How can a small protein grip a surface where greasy side chains lie among charges of both signs? This site on a DUF2493 domain-containing protein mixes leucines, isoleucines and a proline with arginines and acidic residues, and covering a charge is costly unless a partner replaces the water around it.

Target sequence: MTDNVHTGASTVERLAGRDLNQDGKVINLVICGDSRFYNYEWIEEQLEQWIDHNDYPDLVIVGGASGVDYLAERWADNQAIPIAIFTEAWNEPRKGLEDSGRPEAPTTLGDKLLDKATHFVAFPGPKSKWTKIMIERARAMGIPAIEIPIPEY

Starting minibinder: RKRRNEKLTPEEALAALREAEAKGLIEILSADEETAIIRFEGAIFLVDLGHVSPLGGGFIQLRAYEDGRPRYLVIDLTEVR

Predicted starting complex, target first:
Amino acid sequence: MTDNVHTGASTVERLAGRDLNQDGKVINLVICGDSRFYNYEWIEEQLEQWIDHNDYPDLVIVGGASGVDYLAERWADNQAIPIAIFTEAWNEPRKGLEDSGRPEAPTTLGDKLLDKATHFVAFPGPKSKWTKIMIERARAMGIPAIEIPIPEY
Amino acid sequence: RKRRNEKLTPEEALAALREAEAKGLIEILSADEETAIIRFEGAIFLVDLGHVSPLGGGFIQLRAYEDGRPRYLVIDLTEVR
Repeated sequence: MTDNVHTGASTVERLAGRDLNQDGKVINLVICGDSRFYNYEWIEEQLEQWIDHNDYPDLVIVGGASGVDYLAERWADNQAIPIAIFTEAWNEPRKGLEDSGRPEAPTTLGDKLLDKATHFVAFPGPKSKWTKIMIERARAMGIPAIEIPIPEY
Repeated sequence: RKRRNEKLTPEEALAALREAEAKGLIEILSADEETAIIRFEGAIFLVDLGHVSPLGGGFIQLRAYEDGRPRYLVIDLTEVR
């Protein structure tokens, strides 16, 4: 059985709640957003500004969609920040995967992303309904959530 | 800009993998200056030695590929199997 050593869930289980940066804080940052936005330098600038206000994440958690999810994965890798990616959640039955703002995202994905989250940053586009739902869910759970809409195109 | 961690050099990355192998956590099937093929938890991965990150607490994270898809593997170097 080879199925759990490289999953988002297994990474969260091993790393969440640990002060990996040895700075007295535990920051497990979930990042979500528009699935068709690919401006890496803009995302990097926003995340650097976020770090200025919140400090450096110990773990970045993403859903494995395209667009913002991919940019966040790339950013975390470039920063040598540990990454938990929930690509296994997308193996569940679901309607289309074209847009992270759509209600057809796996119903369990949001719960998995937020399970050990300490902070949440969202980069929604104009049609990002799922991302907006995630913001509300994070806030209902007491997770500080920041919404930073993507620029036009 | 701001960086808390730095990736290991490929030489350091391979040394970390050899440490993991000595502890029974992985099996190194082959390696060159840029990549390693390992068996980890029953599956085979191609590890990019330029993308191995030391974490606090004795963990490392590897960017690897299984069937051409990226995987981020976590190994606890304080563990022995």

Initially, binder strands lie against target R14, L15, P82 and I83, while the binder's N-terminal loop reaches target Y56, D77 and A80. All structures and outcomes here are computed predictions, not measurements. Each design modifies the best design so far, and residues belong to the binder unless marked as the target's.

Problem 1. What does E6->L/L73->H do to the starting design?

Solution. The calculation disfavors it. Originally, loop residue E6 grazes target A80 and strand residue L73 rests on target H6. The new design has no reliable pose, so contacts cannot explain the result.

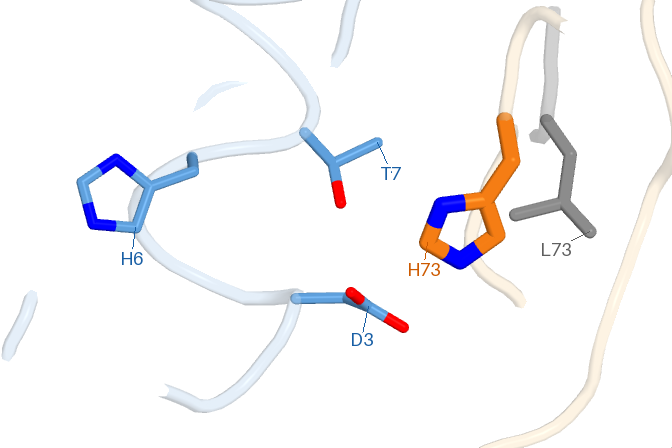
L73->H near target D3, H6 and T7, with the old side chain gray, the new one orange and target residues blue. Only one of the repeated predictions is pictured each time, with dashes for its possible hydrogen bonds; only those that persist from model to model count as bonds in the text.

Problem 2. How does K2->P/S53->M fare?

Solution. It scores far above the start, and both changes are kept. Strand residue S53 hardly reaches target A80, whereas methionine covers target A80, I81 and P82. In the loop, P2 gains contact with target D55. Burying more nonpolar surface plausibly helps, though neither change is tested alone.

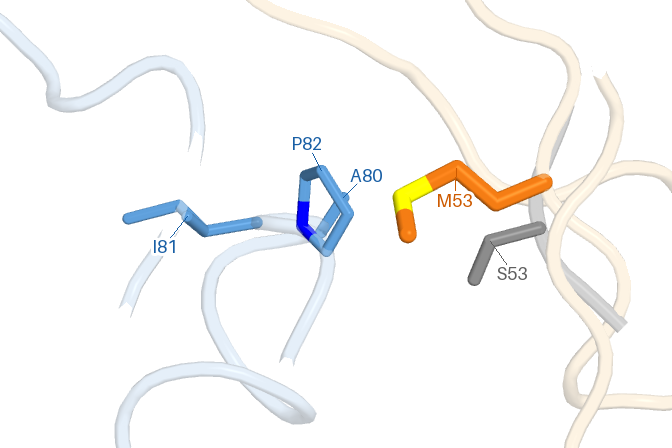
S53->M beside target A80, I81 and P82.

Problem 3. What follows from the strand changes F45->Y/F59->W?

Solution. The design is strongly disfavored. Y45 gives up phenylalanine's contacts with target V5 and H6. W59 keeps target L15 and R18 and adds target R14, but L55 and G56 lose target L20. The larger ring may displace its neighbors.

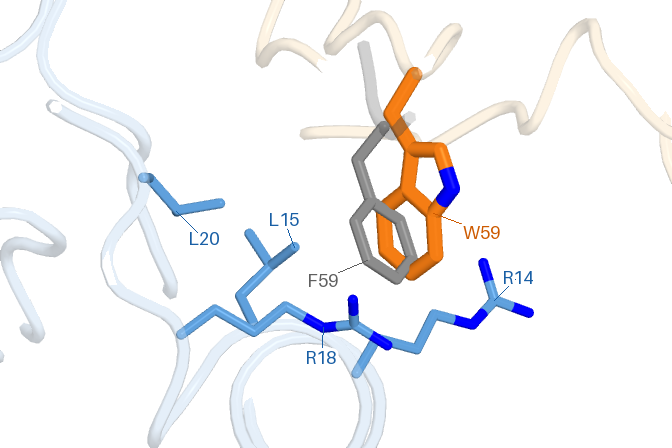
F59->W with target R14, L15, R18 and L20.

Problem 4. How does G57->L/R71->E compare?

Solution. It scores below the best design so far. Loop residue L57 reaches target R18 and L20, while strand position 71 leaves target H6. The added packing may not repay that loss or the loss of glycine's flexibility.

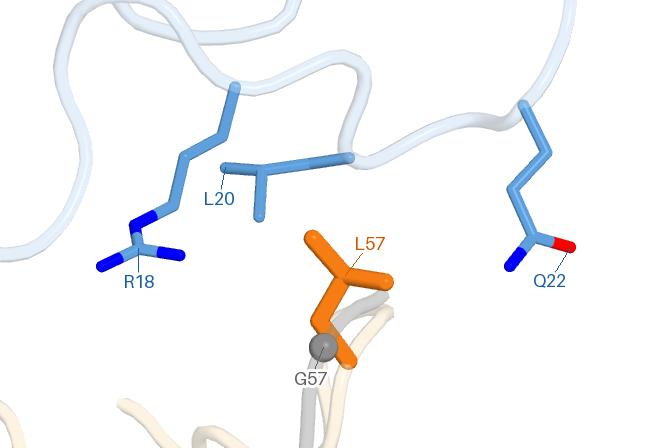
G57->L near target R18, L20 and Q22.

Problem 5. What is the effect of R4->Y/P70->K?

Solution. It scores about level and is not kept. Loop position 4 trades a hydrogen bond with target Y56 for packing against target N21, and strand residue K70 forms a salt bridge with target E73. Gains and losses may cancel.

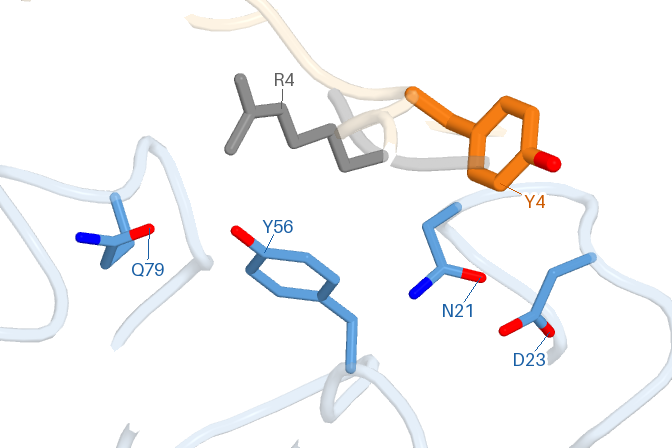
R4->Y among target N21, D23, Y56 and Q79.

Problem 6. What happens with L55->A/F59->Y?

Solution. The calculation strongly disfavors it. Strand residue A55 retains target P82 but no longer reaches target L15 or L20. Y59 keeps the ring's packing and adds a hydrogen bond to target R18, so the shortened leucine is the likelier, though unproven, cause.

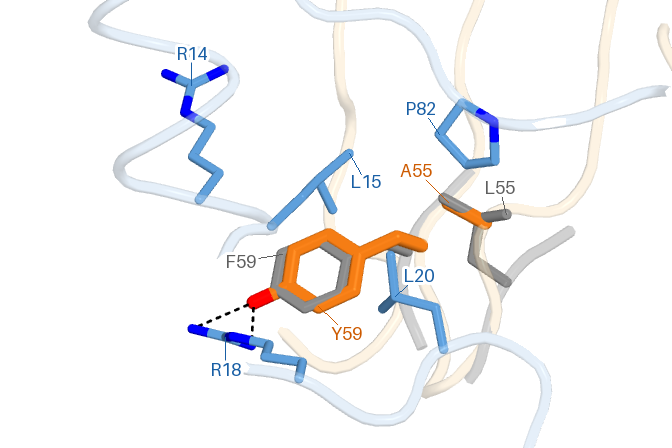
L55->A/F59->Y with target R14, L15, R18, L20 and P82.

Problem 7. Where does G57->L/F59->W land?

Solution. It scores far below the best design so far. L57 meets target R18 and W59 adds target R14, yet L55 and G56 let go of target L20. Both tryptophan designs share this loss, which suggests crowding.

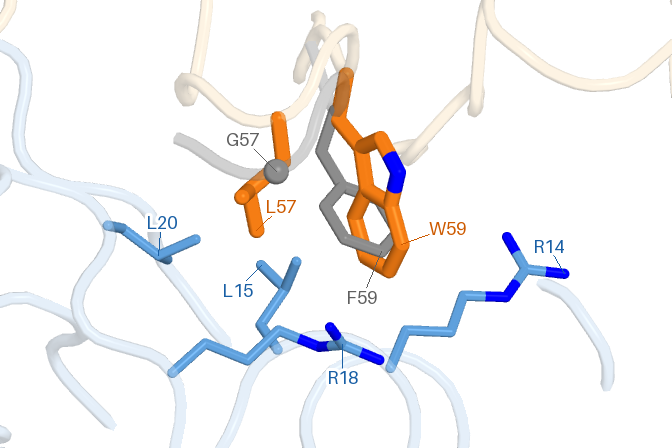
G57->L/F59->W beside target R14, L15, R18 and L20.

Problem 8. What do the charge reversals E6->R/R71->E do?

Solution. The calculation favors them, and both carry forward. Their own contacts explain little: position 6 still brushes target A80, and position 71 still lies on target H6. The pose shifts, however, bringing P2 against target D23 and giving R3 a backbone hydrogen bond with target N21, which may outweigh lost contact with target L20.

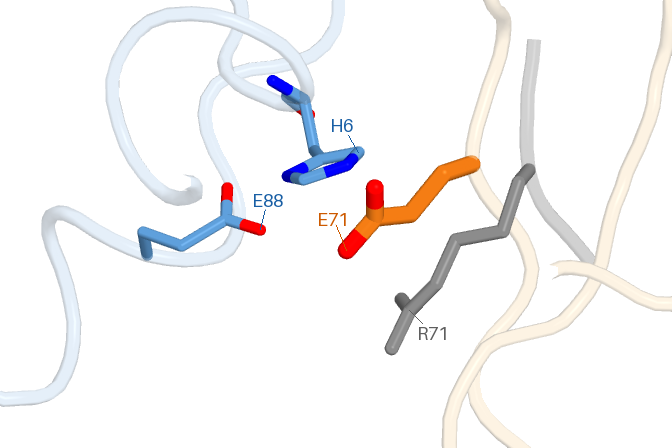
R71->E near target H6 and E88.

Problem 9. How does F40->N/M53->K fare?

Solution. It is heavily disfavored. Strand position 40 exchanges packing on target V5 for a hydrogen bond to target H6. K53 pairs with target D77 and bonds to the backbone of target I81, but leaves target P82. These polar links seem poor substitutes for nonpolar burial.

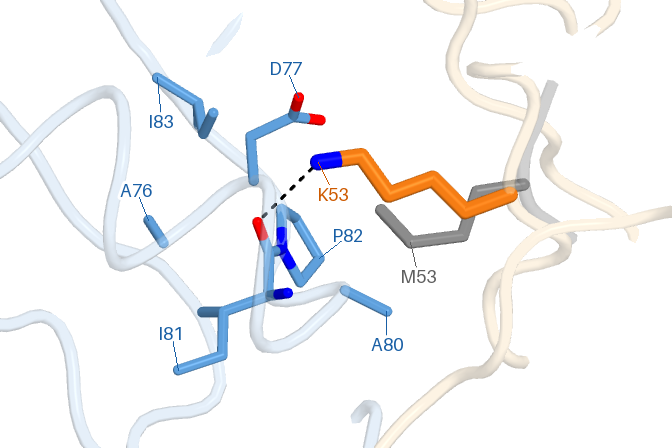
M53->K with target D77, A80, I81 and P82.

Problem 10. What results from F45->Y/P70->K?

Solution. It scores above the best design so far and replaces it. K70 forms a salt bridge with target E73, R4 gains a hydrogen bond to target Y56, and Y45 loses target H6. Each change appeared earlier with a different partner and no gain, so the salt bridge may pay only in some settings, such as with R4 retained.

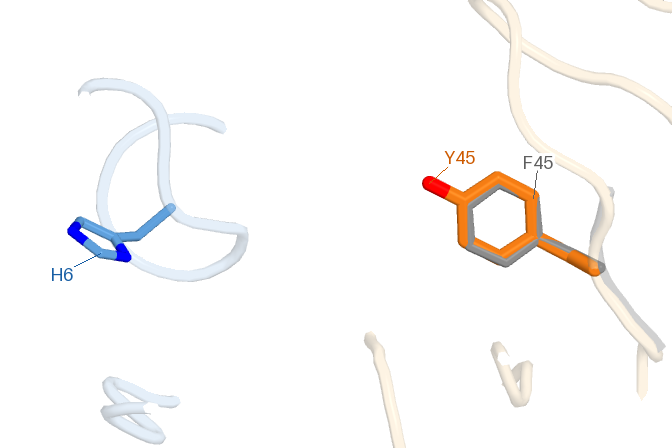
F45->Y near target H6.

Problem 11. What does R4->L/N5->Y do in the N-terminal loop?

Solution. The design is strongly disfavored. Y5 spreads over target N21, A80, I81 and P82, but the hydrogen bonds from N5 to target A80 and from R4 to target Y56 vanish, as does R3's to target N21. This loop appears to need specific polar bonds more than bulk.

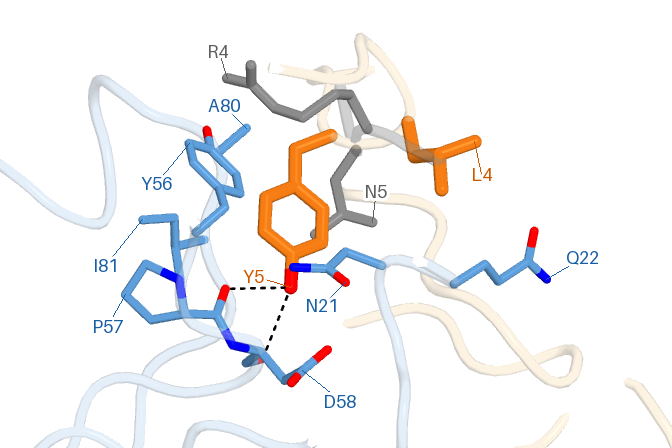
R4->L/N5->Y among target N21, Y56, A80 and I81.

Problem 12. How does E41->D/V74->A compare?

Solution. It scores below the best design so far. The shorter loop residue D41 loses the salt bridge to target R14. Strand residue A74 keeps its backbone hydrogen bond to that arginine but loses target T11. Reduced reach at either position could be responsible.

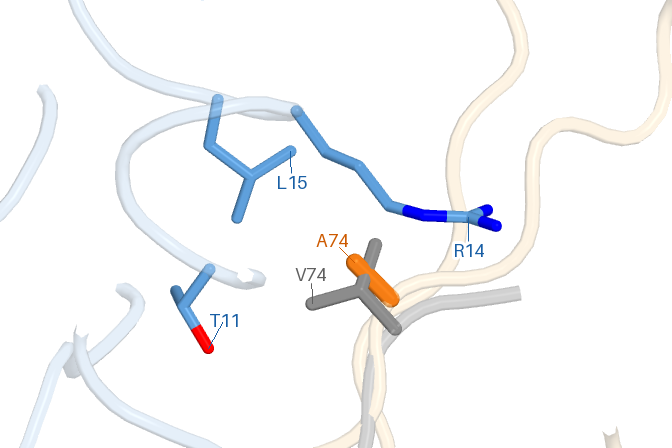
V74->A beside target T11, R14 and L15.

Problem 13. What is the outcome of N5->D/Y72->K?

Solution. The calculation disfavors it by a wide margin. Strand residue Y72 hydrogen-bonds to target E73 and covers target I83 and I85. Of these, lysine keeps only target I83, while pairing with target D77 in a shifted pose. D5 lacks asparagine's donor group and loses the bond to the backbone of target A80. Either loss may matter.

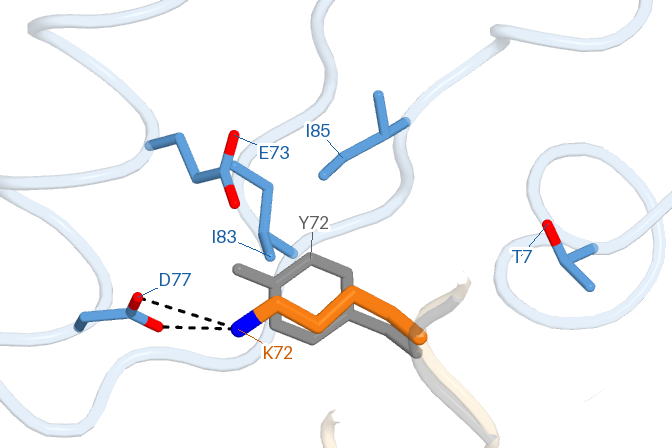
Y72->K with target E73, D77, I83 and I85.

Problem 14. What happens with K7->H/D76->E?

Solution. It is disfavored. Loop residue H7 still bonds to the backbone of target D77, but the salt bridge disappears, as expected for a mostly neutral side chain. Strand position 76 has little contact to lose, so the missing charge is the likelier cause.

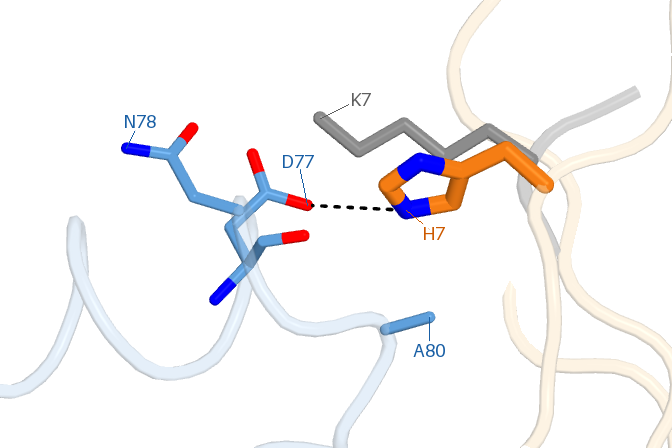
K7->H near target D77, N78 and A80.

Problem 15. Where does P2->K/F59->N land?

Solution. It scores far below the best design so far. N59 leaves target L15 and only skims target R18, K2 loses target D23, and the pose moves. Asparagine is probably too small and polar to replace the ring, though removing proline may contribute.

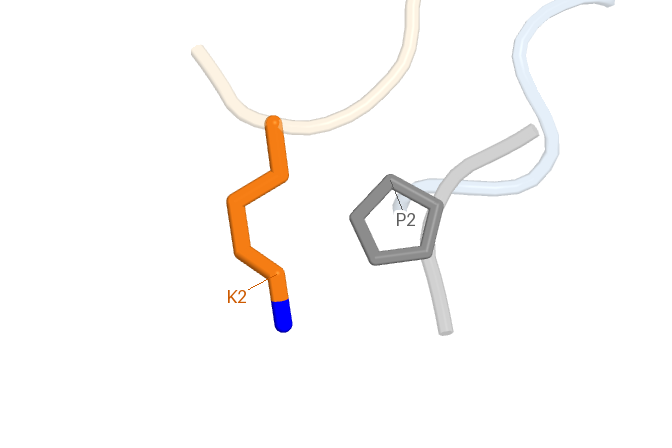
P2->K, with the old binder laid onto the new pose and no target residue close enough to draw.

Problem 16. What is the effect of R3->P/L55->I?

Solution. The calculation disfavors it. I55 touches target L15 and P82 as leucine does, whereas P3 loses target N21 and Q22. Proline restricts the backbone and has no amide hydrogen, either of which could explain the lost backbone bond to target N21.

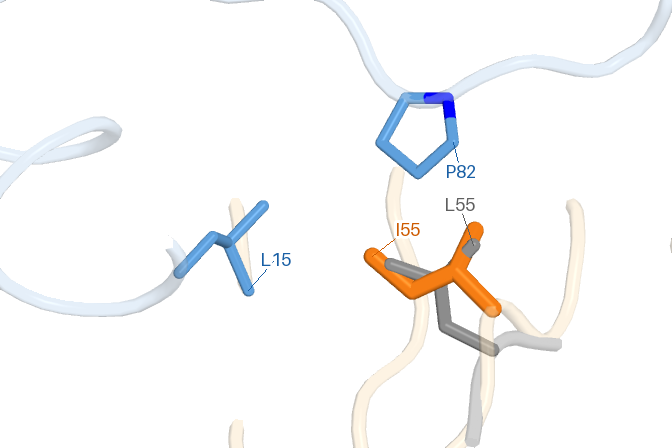
L55->I beside target L15 and P82.

Problem 17. How does K7->L/Y72->E fare?

Solution. It is strongly disfavored. L7 loses hold of target D77, and E72 keeps target I83 but loses target E73 and I85. Removing a positive charge and adding a negative one probably suits this acidic patch poorly.

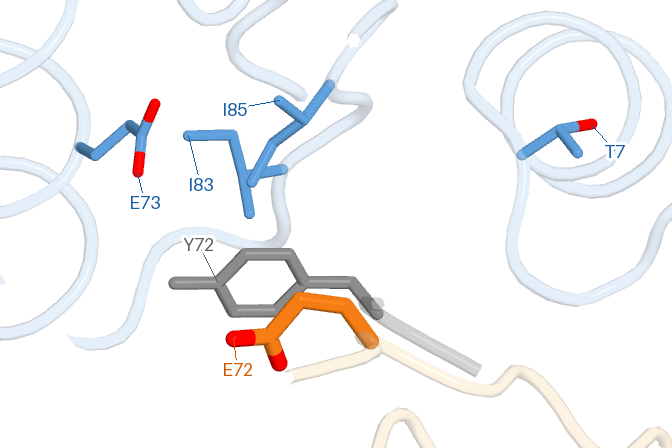
Y72->E with target T7, E73, I83 and I85.

The best design overall comes from Problem 10. It carries K2->P/E6->R/F45->Y/S53->M/P70->K/R71->E, scores far above the start and has a confidently predicted interface.

Final sequence: RPRRNRKLTPEEALAALREAEAKGLIEILSADEETAIIRFEGAIYLVDLGHVMPLGGGFIQLRAYEDGRKEYLVIDLTEVR

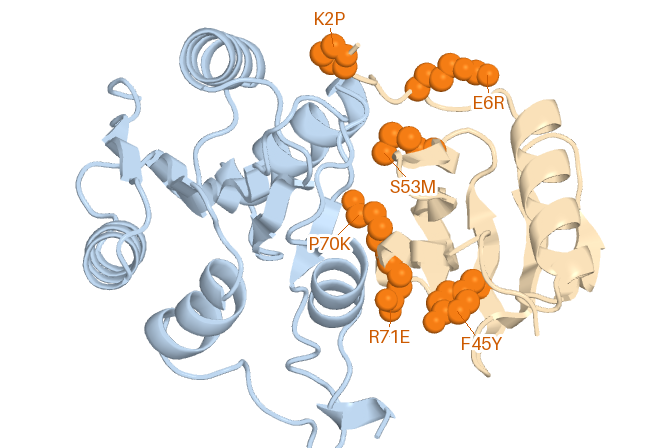
The final complex, with the target pale blue, the binder pale orange and side chains that differ from the start as orange spheres.

The predictions favor a nonpolar center: M53 over target A80, I81 and P82, with L55, F59 and V74 around target L15. Beside it, Y72 offers a ring to target I83 and I85 and a hydrogen bond to target E73. They also favor complementary charges, with K7 and R63 at target D77, K70 at target E73, and E41 at target R14. In the N-terminal loop, they favor P2 followed by hydrogen bonds from R3, R4 and N5 to target N21, Y56 and A80, respectively.

Because the changes come in pairs, each position's role remains an inference. With that limit, the predictions argue against shrinking the central side chains or making them polar, adding bulk at 57 or 59, replacing Y72 with a charged residue, removing the charge at 7, and trading the loop's hydrogen bonds for extra packing.